The target is an MGMT family protein from Armatimonadota: MTTNYDGKGLASELYERVAEIPEGYATSYSALGRSLSRPVSGLLVGKWMHRCPSDHPWWRVLAADGSLVVGRKDPMAGHEQRERLEAEGFAFTADGCLIFGERFWEP

The starting binder is a nanobody, numbered sequentially along its chain: QVQLVESGGGLVQAGGSLRLSCAASGRTSSINVMAWFRQAPGKEREFVAAVSRRGSTSYADSVKGRFTISRDNAKNTVFLQMNSLKPEDTAVYYCAARSRDSTESPFGRKTYWGQGTQVTVSS

The two are predicted to dock like this:
Amino acid sequence: MTTNYDGKGLASELYERVAEIPEGYATSYSALGRSLSRPVSGLLVGKWMHRCPSDHPWWRVLAADGSLVVGRKDPMAGHEQRERLEAEGFAFTADGCLIFGERFWEP
Amino acid sequence: QVQLVESGGGLVQAGGSLRLSCAASGRTSSINVMAWFRQAPGKEREFVAAVSRRGSTSYADSVKGRFTISRDNAKNTVFLQMNSLKPEDTAVYYCAARSRDSTESPFGRKTYWGQGTQVTVSS
Repeated sequence: MTTNYDGKGLASELYERVAEIPEGYATSYSALGRSLSRPVSGLLVGKWMHRCPSDHPWWRVLAADGSLVVGRKDPMAGHEQRERLEAEGFAFTADGCLIFGERFWEP
Repeated sequence: QVQLVESGGGLVQAGGSLRLSCAASGRTSSINVMAWFRQAPGKEREFVAAVSRRGSTSYADSVKGRFTISRDNAKNTVFLQMNSLKPEDTAVYYCAARSRDSTESPFGRKTYWGQGTQVTVSS
């Protein structure tokens, strides 16, 4: 469970990690959570992604099973996420799940 | 400062068709995604379909194969062709537009809403 025990907090650390995701790669909430100086759950990462700066590659973060869970609460953001991922060369299953292939980014 | 005006709603028999239009005016150059939502009495507003400026589309499962969203970027107008209508499609249909404001999170971007147009599908 996160506490803001340094001057920037774990959420700020998360956003810096998101900024590092290369074009053509994507990662999961849980992988990002495990990568922080104090590991946190993918659920908490998902909550913090709501405040991710818009100039960071927020669209490259999704569920480990490939689903675009952003679209559950914000279908227009989910649509944009899929469009950006397709523009980076990702394919999706018929059920709308991203196919990571060799493009899963391990932080 | 975007205004959205829907038209084309009305009463139609089950199995029939309607075409909704939504014209955007004002600062439309910042708009990327336009969408249709609907709200039936006593229910939460639900997503129907979206289209981006580049023409990419998405649909709710309940309308796939029956509804087609399209867009005329020159006229800043989005359309919803609704075929094979069912009584459960009865709702107020709302046009929505999302700005491409790069300084806000994707969830904090301003969404513009129209006033809605009533679609009633009788059995």

Every structure and binding effect we discuss is computed rather than measured.

## Position 33 in CDR1

We begin by changing the binder's valine 33 to glutamine, and the variant ranks worse than the starting design. Val33 rests against the target's Met76 and His79, whereas Gln33 keeps only Met76. The binder also shifts, with Ser58 replacing Ser52 as a hydrogen-bond partner of target Glu83. A flexible, polar side chain seems to fit here less well than a compact, nonpolar one. The starting design remains the reference, our best so far.

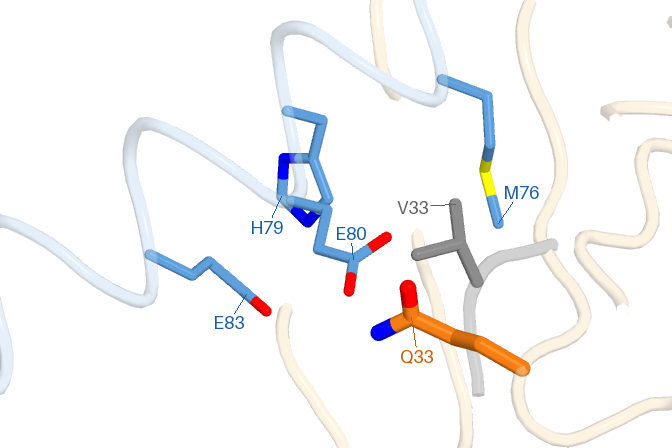
Valine 33 (gray, the old side chain) to glutamine (orange, the new), with target Met76, His79, Glu80 and Glu83 in blue. Dashes in these pictures mark polar contacts in a single prediction; only those that persist from model to model count as bonds in the text.

## A swap in each CDR

Now we combine valine 33 to tryptophan, serine 52 to asparagine and serine 102 to histidine. This variant underperforms badly in silico and cannot be placed reliably on the target. In the reference, Val33 contacts target Met76 and His79, Ser52 hydrogen-bonds to target Glu83, and the Ser102 backbone bonds to target Ser54. Tryptophan may be too bulky, but we cannot separate the swaps, and none is kept.

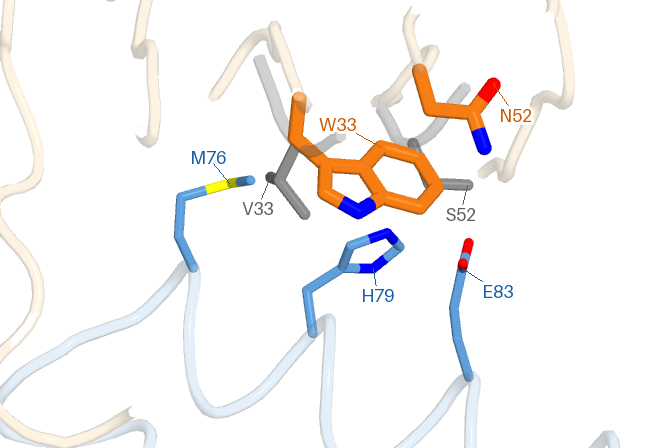
Valine 33 to tryptophan and serine 52 to asparagine, with target Met76, His79 and Glu83.

## The base of CDR3

With alanine 97 to valine, the modelled interaction gets weaker. Both residues only graze the target's Met76, so the contacts do not explain the loss. Ala97 stays.

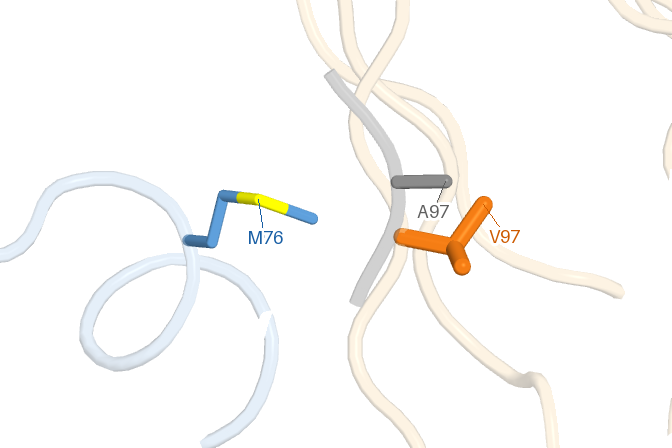
Alanine 97 to valine, with target Met76.

## Positions 51, 101 and 107

Together, valine 51 to isoleucine, aspartate 101 to leucine and phenylalanine 107 to leucine are predicted to destabilize the complex severely. No dependable structure emerges, so we have only the old contacts. Val51 in CDR2 brushes target His79, and Asp101 in CDR3 has no lasting partner on the target. Phe107 lies against target Met49, His50, Val70 and Ala77. That makes the lost ring a tempting explanation, but either companion swap could have disturbed a loop. We keep the reference.

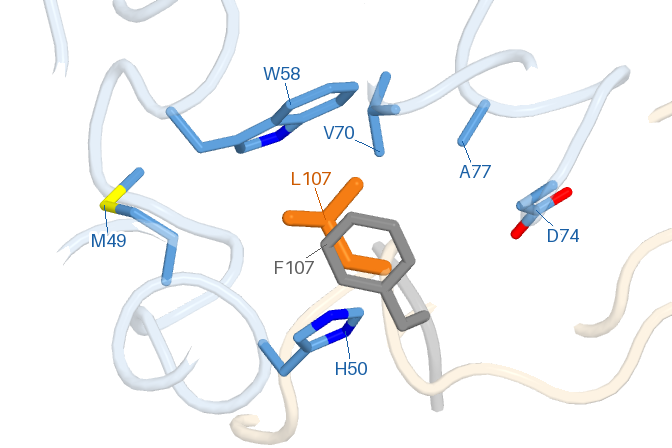
Phenylalanine 107 to leucine, with target Met49, His50, Trp58, Val70, Asp74 and Ala77.

## Isoleucine at 33

Next comes valine 33 to isoleucine, and the modelled interaction gets stronger. Ile33 preserves the packing against target Met76 and His79, while the binder's Ser56 gains a hydrogen bond to target Glu83. Isoleucine is branched and nonpolar like valine, with one more carbon, so it plausibly fills the space better without bringing in glutamine's polarity. This variant becomes the reference.

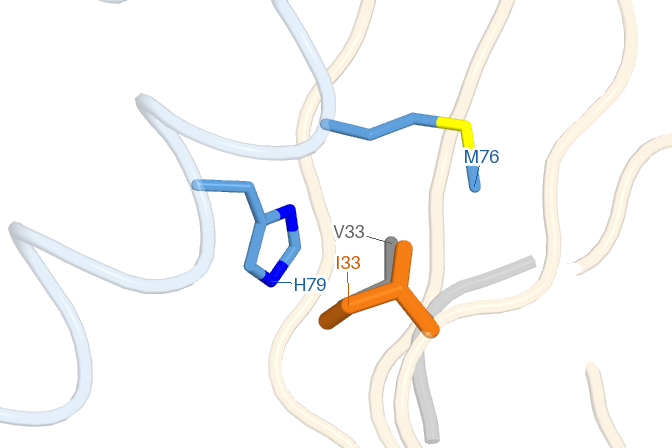
Valine 33 to isoleucine, with target Met76 and His79.

## Positions 32, 98 and 105

Here we change asparagine 32 to aspartate, arginine 98 to tryptophan and serine 105 to isoleucine. The result ranks far worse, and its binding geometry is uncertain. The swaps remove the side chains that form a salt bridge to target Asp74 (Arg98) and a hydrogen bond to the backbone of target His50 (Ser105). Asp32 also puts a negative charge where the binder skirts target Glu80 and Glu83. Any of these could hurt, and all are dropped.

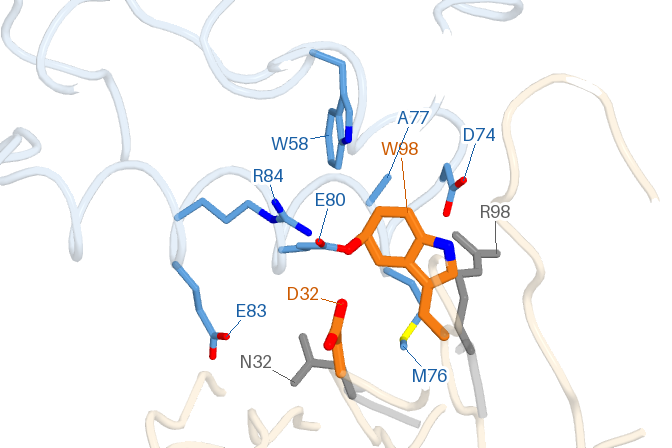
Arginine 98 to tryptophan and asparagine 32 to aspartate, with target residues including Asp74, Met76, Glu80 and Glu83.

## Position 106 in CDR3

When we swap proline 106 to phenylalanine, the modelled interface deteriorates. Like the proline, the new ring leans on target Trp58, and it finds no additional partner. Meanwhile its neighbor Ser105 loses the hydrogen bond to the backbone of target His50. Proline restricts backbone motion, so it may have been holding this stretch in shape. The reference is unchanged.

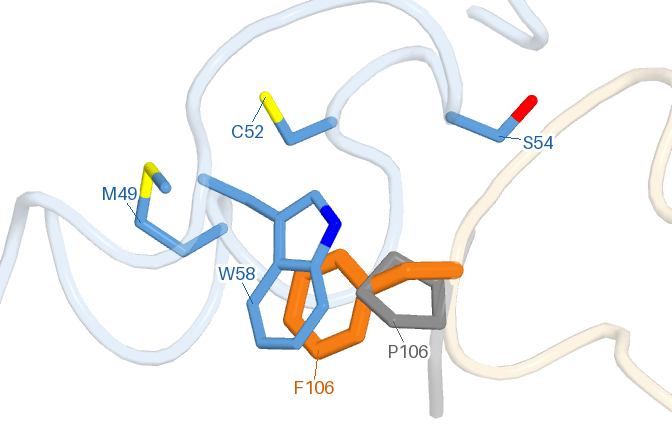
Proline 106 to phenylalanine, with target Met49, Cys52, Ser54 and Trp58.

## Three serines

This variant carries serine 52 to tyrosine, serine 58 to arginine and serine 105 to glycine. The modelled interaction gets much weaker. These serines hydrogen-bond to the target's Glu83, His79 and His50 backbone, respectively. Afterward, the binder sits differently: Tyr52 hardly reaches the target, Gly105 has no stable contact, and Ile33 and the Ser56 backbone let go of target His79. Arg58 does form a salt bridge with target Glu83, apparently too little to compensate. The serines stay.

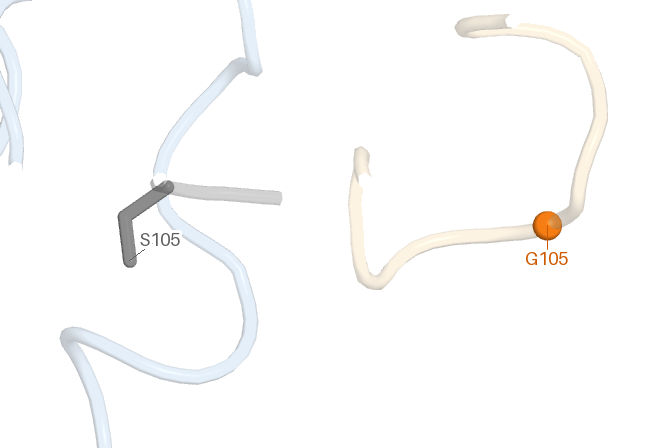
Serine 105 to glycine, with the old binder laid onto the new pose and no target residue near enough to draw.

## Position 57 in CDR2

Changing threonine 57 to valine leaves the ranking about the same. Either side chain makes only glancing contact with target His79, which suggests that the threonine hydroxyl adds little to the interface. We retain Thr57.

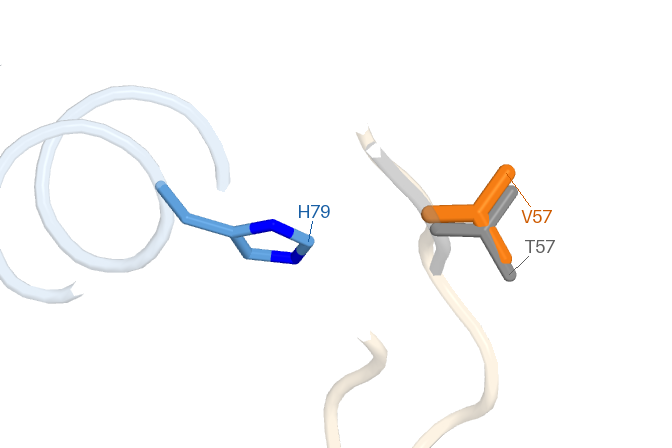
Threonine 57 to valine, with target His79.

## Proline at 51

Valine 51 to proline underperforms in silico. Val51 scarcely meets target His79, while Pro51 makes a backbone hydrogen bond to it, and the binder's Arg53 backbone gains one to target Glu83. But the binder's Ser56 gives up its bonds to target His79 and Glu83, turning to Glu86 instead. Proline probably reshapes CDR2 at a cost that the new bonds do not repay, so Val51 stays.

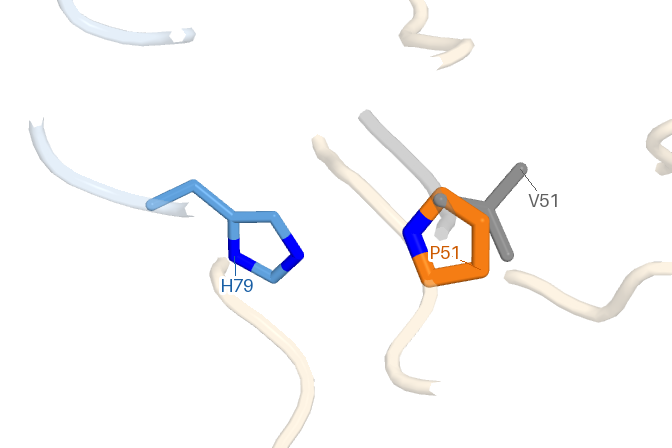
Valine 51 to proline, with target His79.

## The charge at 98

We now swap arginine 98 to aspartate, and the modelled interface deteriorates sharply. Contact with target Met76 survives, but the salt bridge with target Asp74 gives way to two negative charges side by side. The binder's Ser56, Ser102 and Ser105 also lose hydrogen bonds, although its Arg100 picks up a salt bridge to target Glu80. Because this is a single swap, it is good evidence that the charge facing Asp74 matters. We keep the arginine.

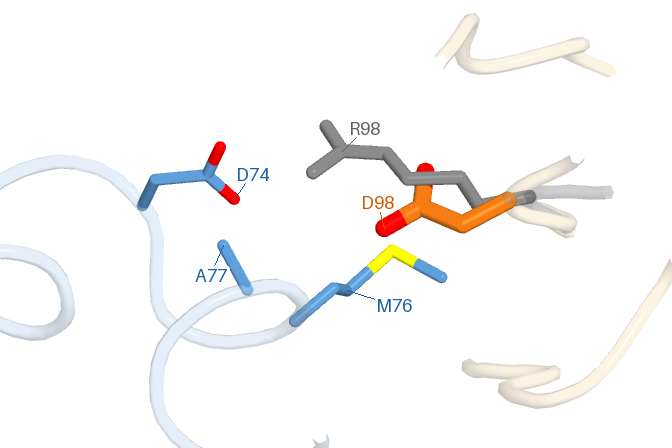
Arginine 98 to aspartate, with target Asp74, Met76 and Ala77.

## Position 103 in CDR3

With threonine 103 to leucine, the modelled interaction holds roughly steady. A faint contact with target Ser54 becomes a faint one with Trp58. Elsewhere, some packing against target Arg51 and Ala77 disappears, as does a close approach between like charges on binder Arg109 and target Arg84. These effects may cancel, and the swap is not carried forward.

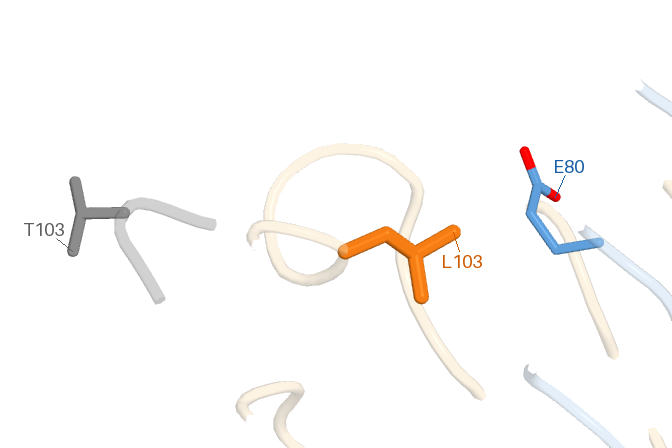
Threonine 103 to leucine, with target Glu80 and the old binder laid onto the new pose.

## Positions 105, 106 and 111

Within CDR3, we combine serine 105 to proline, proline 106 to phenylalanine and threonine 111 to isoleucine. The variant outperforms the reference in silico. Pro105 gives up the hydrogen bond to target His50 but still rests on Arg51. Phe106 now reaches target Ala77 and Glu80 as well as Trp58, while position 111 has no persistent contact before or after. The binder's Asn32 gains a hydrogen bond to target Glu83, and its Arg98 comes off target Met76.

Recall that Phe106 alone ranks worse. Perhaps a proline one position earlier restores stiffness and directs the ring toward a broader surface, though we cannot exclude a role for Ile111. All three swaps enter the new reference.

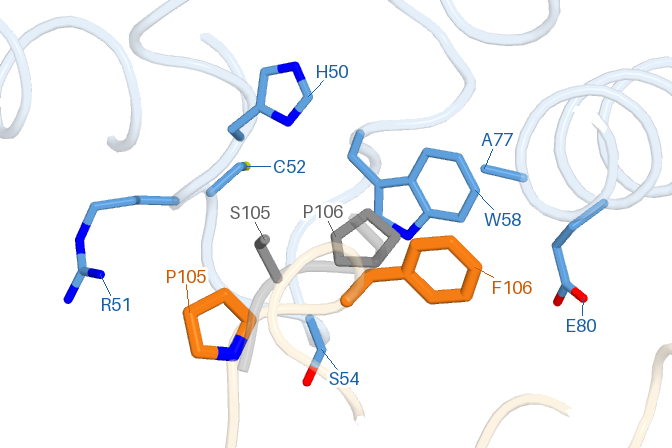
Proline 106 to phenylalanine and serine 105 to proline, with target residues including His50, Arg51, Trp58, Ala77 and Glu80.

## Positions 33, 57 and 106

Isoleucine 33 to alanine, threonine 57 to proline and phenylalanine 106 to leucine together rank far worse, and yield no trustworthy arrangement of the complex. In the reference, Ile33 covers target Met76, His79 and Glu80, and Phe106 covers target Trp58, Ala77 and Glu80. Shrinking both may strip away too much packing. Thr57 only skims target His79, but proline there could distort CDR2. We discard the set.

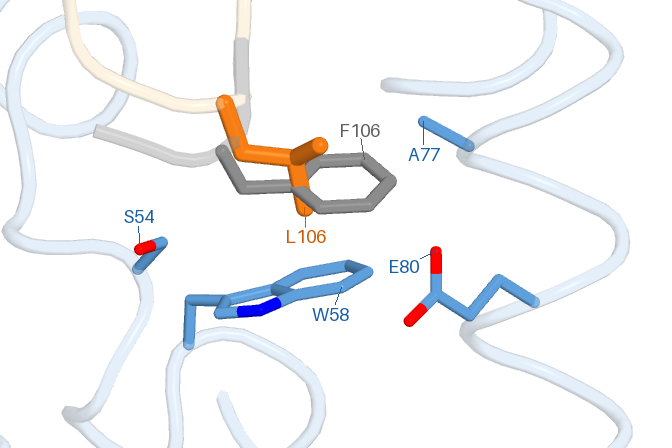
Phenylalanine 106 to leucine, with target Ser54, Trp58, Ala77 and Glu80.

## Positions 106, 107 and 109

Now take phenylalanine 106 to proline, phenylalanine 107 to leucine and arginine 109 to glutamine. The predicted stability of the complex is about the same. Pro106 keeps target Trp58 and exchanges Ala77 and Glu80 for Pro53 and Ser54. Leu107 holds on to target His50, Trp58 and Val70, trading Ala77 for Met49. Gln109 lacks the hydrogen bond that Arg109 makes to target Ser54 in the reference.

New packing may balance the losses. Notice that Leu107, earlier part of a much poorer variant, is tolerated in this setting, so an aromatic ring there does not appear essential. The reference stands.

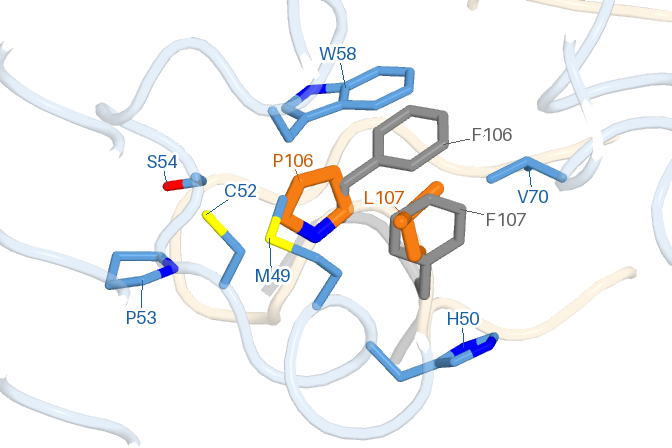
Phenylalanine 107 to leucine and phenylalanine 106 to proline, with target residues including Met49, His50, Pro53, Trp58 and Val70.

## Position 104 in CDR3

Glutamate 104 to valine performs on a par with the reference in silico. The backbone hydrogen bond to target Ser54 fades to a light touch, and at target Glu83 the binder loses a bond from Asn32 while gaining packing from Ser56. The glutamate seems dispensable, but with no gain we leave it in place.

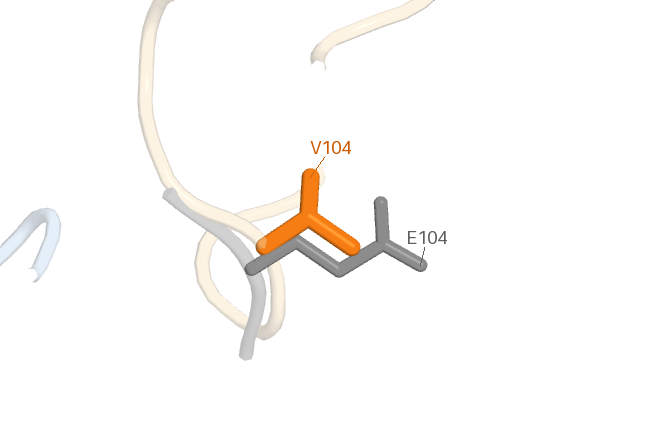
Glutamate 104 to valine, with no target residue close enough to show.

## Glutamine at 57

After threonine 57 to glutamine, the modelled interface is essentially unchanged. The longer polar side chain still only brushes target His79. As with valine here, the position appears too peripheral for the swap to matter, and Thr57 remains.

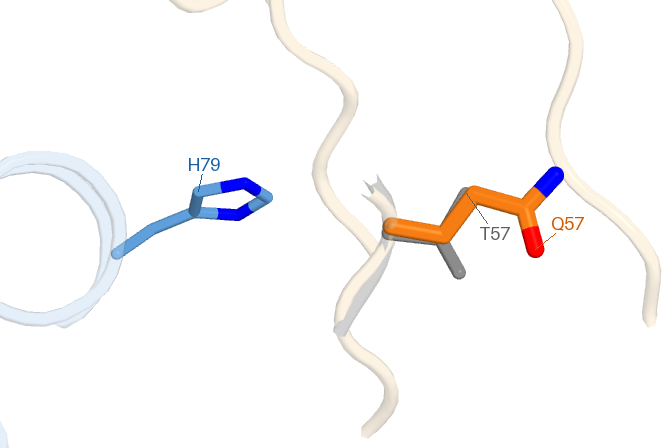
Threonine 57 to glutamine, with target His79.

## Positions 33, 51 and 58

Combining isoleucine 33 to arginine, valine 51 to isoleucine and serine 58 to arginine is predicted to destabilize the complex greatly, and the binder finds no convincing placement. The original residues all border target His79: Ile33 packs against it, Val51 grazes it and Ser58 hydrogen-bonds to it. Long, charged arginines may crowd this area despite the target's nearby glutamates, although no single swap can be blamed. None is kept.

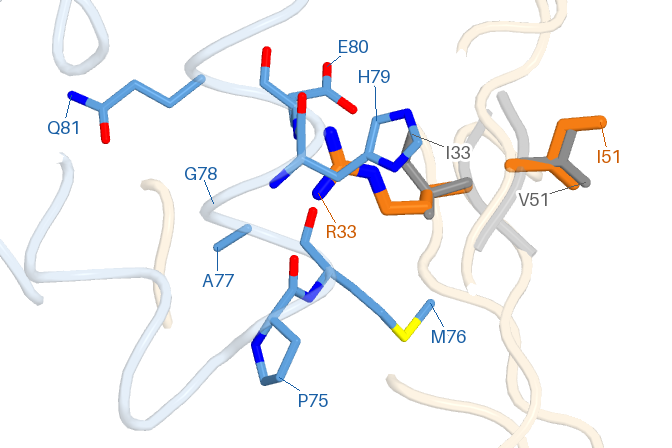
Isoleucine 33 to arginine and valine 51 to isoleucine, laid onto the reference pose, with target residues Pro75 through Gln81.

## What this target wants

The best design overall carries valine 33 to isoleucine, serine 105 to proline, proline 106 to phenylalanine and threonine 111 to isoleucine: QVQLVESGGGLVQAGGSLRLSCAASGRTSSINIMAWFRQAPGKEREFVAAVSRRGSTSYADSVKGRFTISRDNAKNTVFLQMNSLKPEDTAVYYCAARSRDSTEPFFGRKIYWGQGTQVTVSS

It ranks far better than the start, and its interface is predicted with moderate confidence.

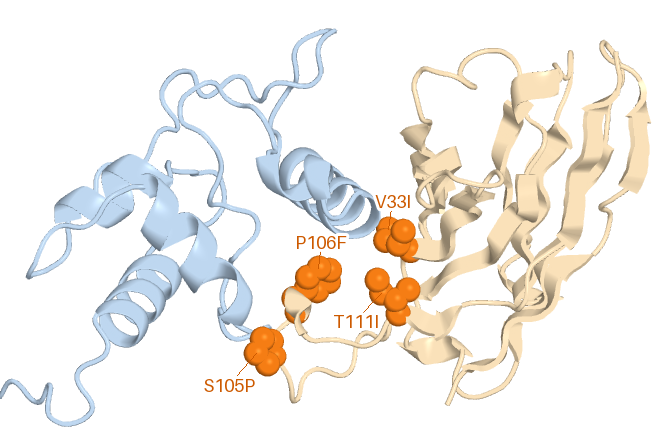
The whole final complex, with the target pale blue, the binder pale orange and side chains that differ from the start as orange spheres.

The predictions favor a nonpolar surface around the target's Pro75, Met76 and His79, supplied by binder Ile33, Ala35, Ala50 and Ala96 and the framework's Phe37 and Phe47. At position 33, a medium-sized, branched hydrophobic side chain does best among those tried. Alongside, the binder's small polar Asn32, Ser52, Ser56 and Ser58 provide hydrogen bonds to the target helix bearing His79, Glu80 and Glu83.

In CDR3, the predictions favor a positive charge at 98, facing target Asp74, and nonpolar residues at 105 to 107, against target His50, Arg51, Trp58, Val70 and Ala77. Phe106 is favored only in combination, here with Pro105 and Ile111, and leucine can serve at 107 in at least one setting. Binder positions 57, 103 and 104 tolerate the single swaps tried, without benefit.

The computed results argue against aspartate at 98, glutamine at 33, proline at 51 and valine at 97. More tentatively, since those swaps come in groups, they discourage very large or very small residues at 33 and bulky replacements for Ser52 and Ser58.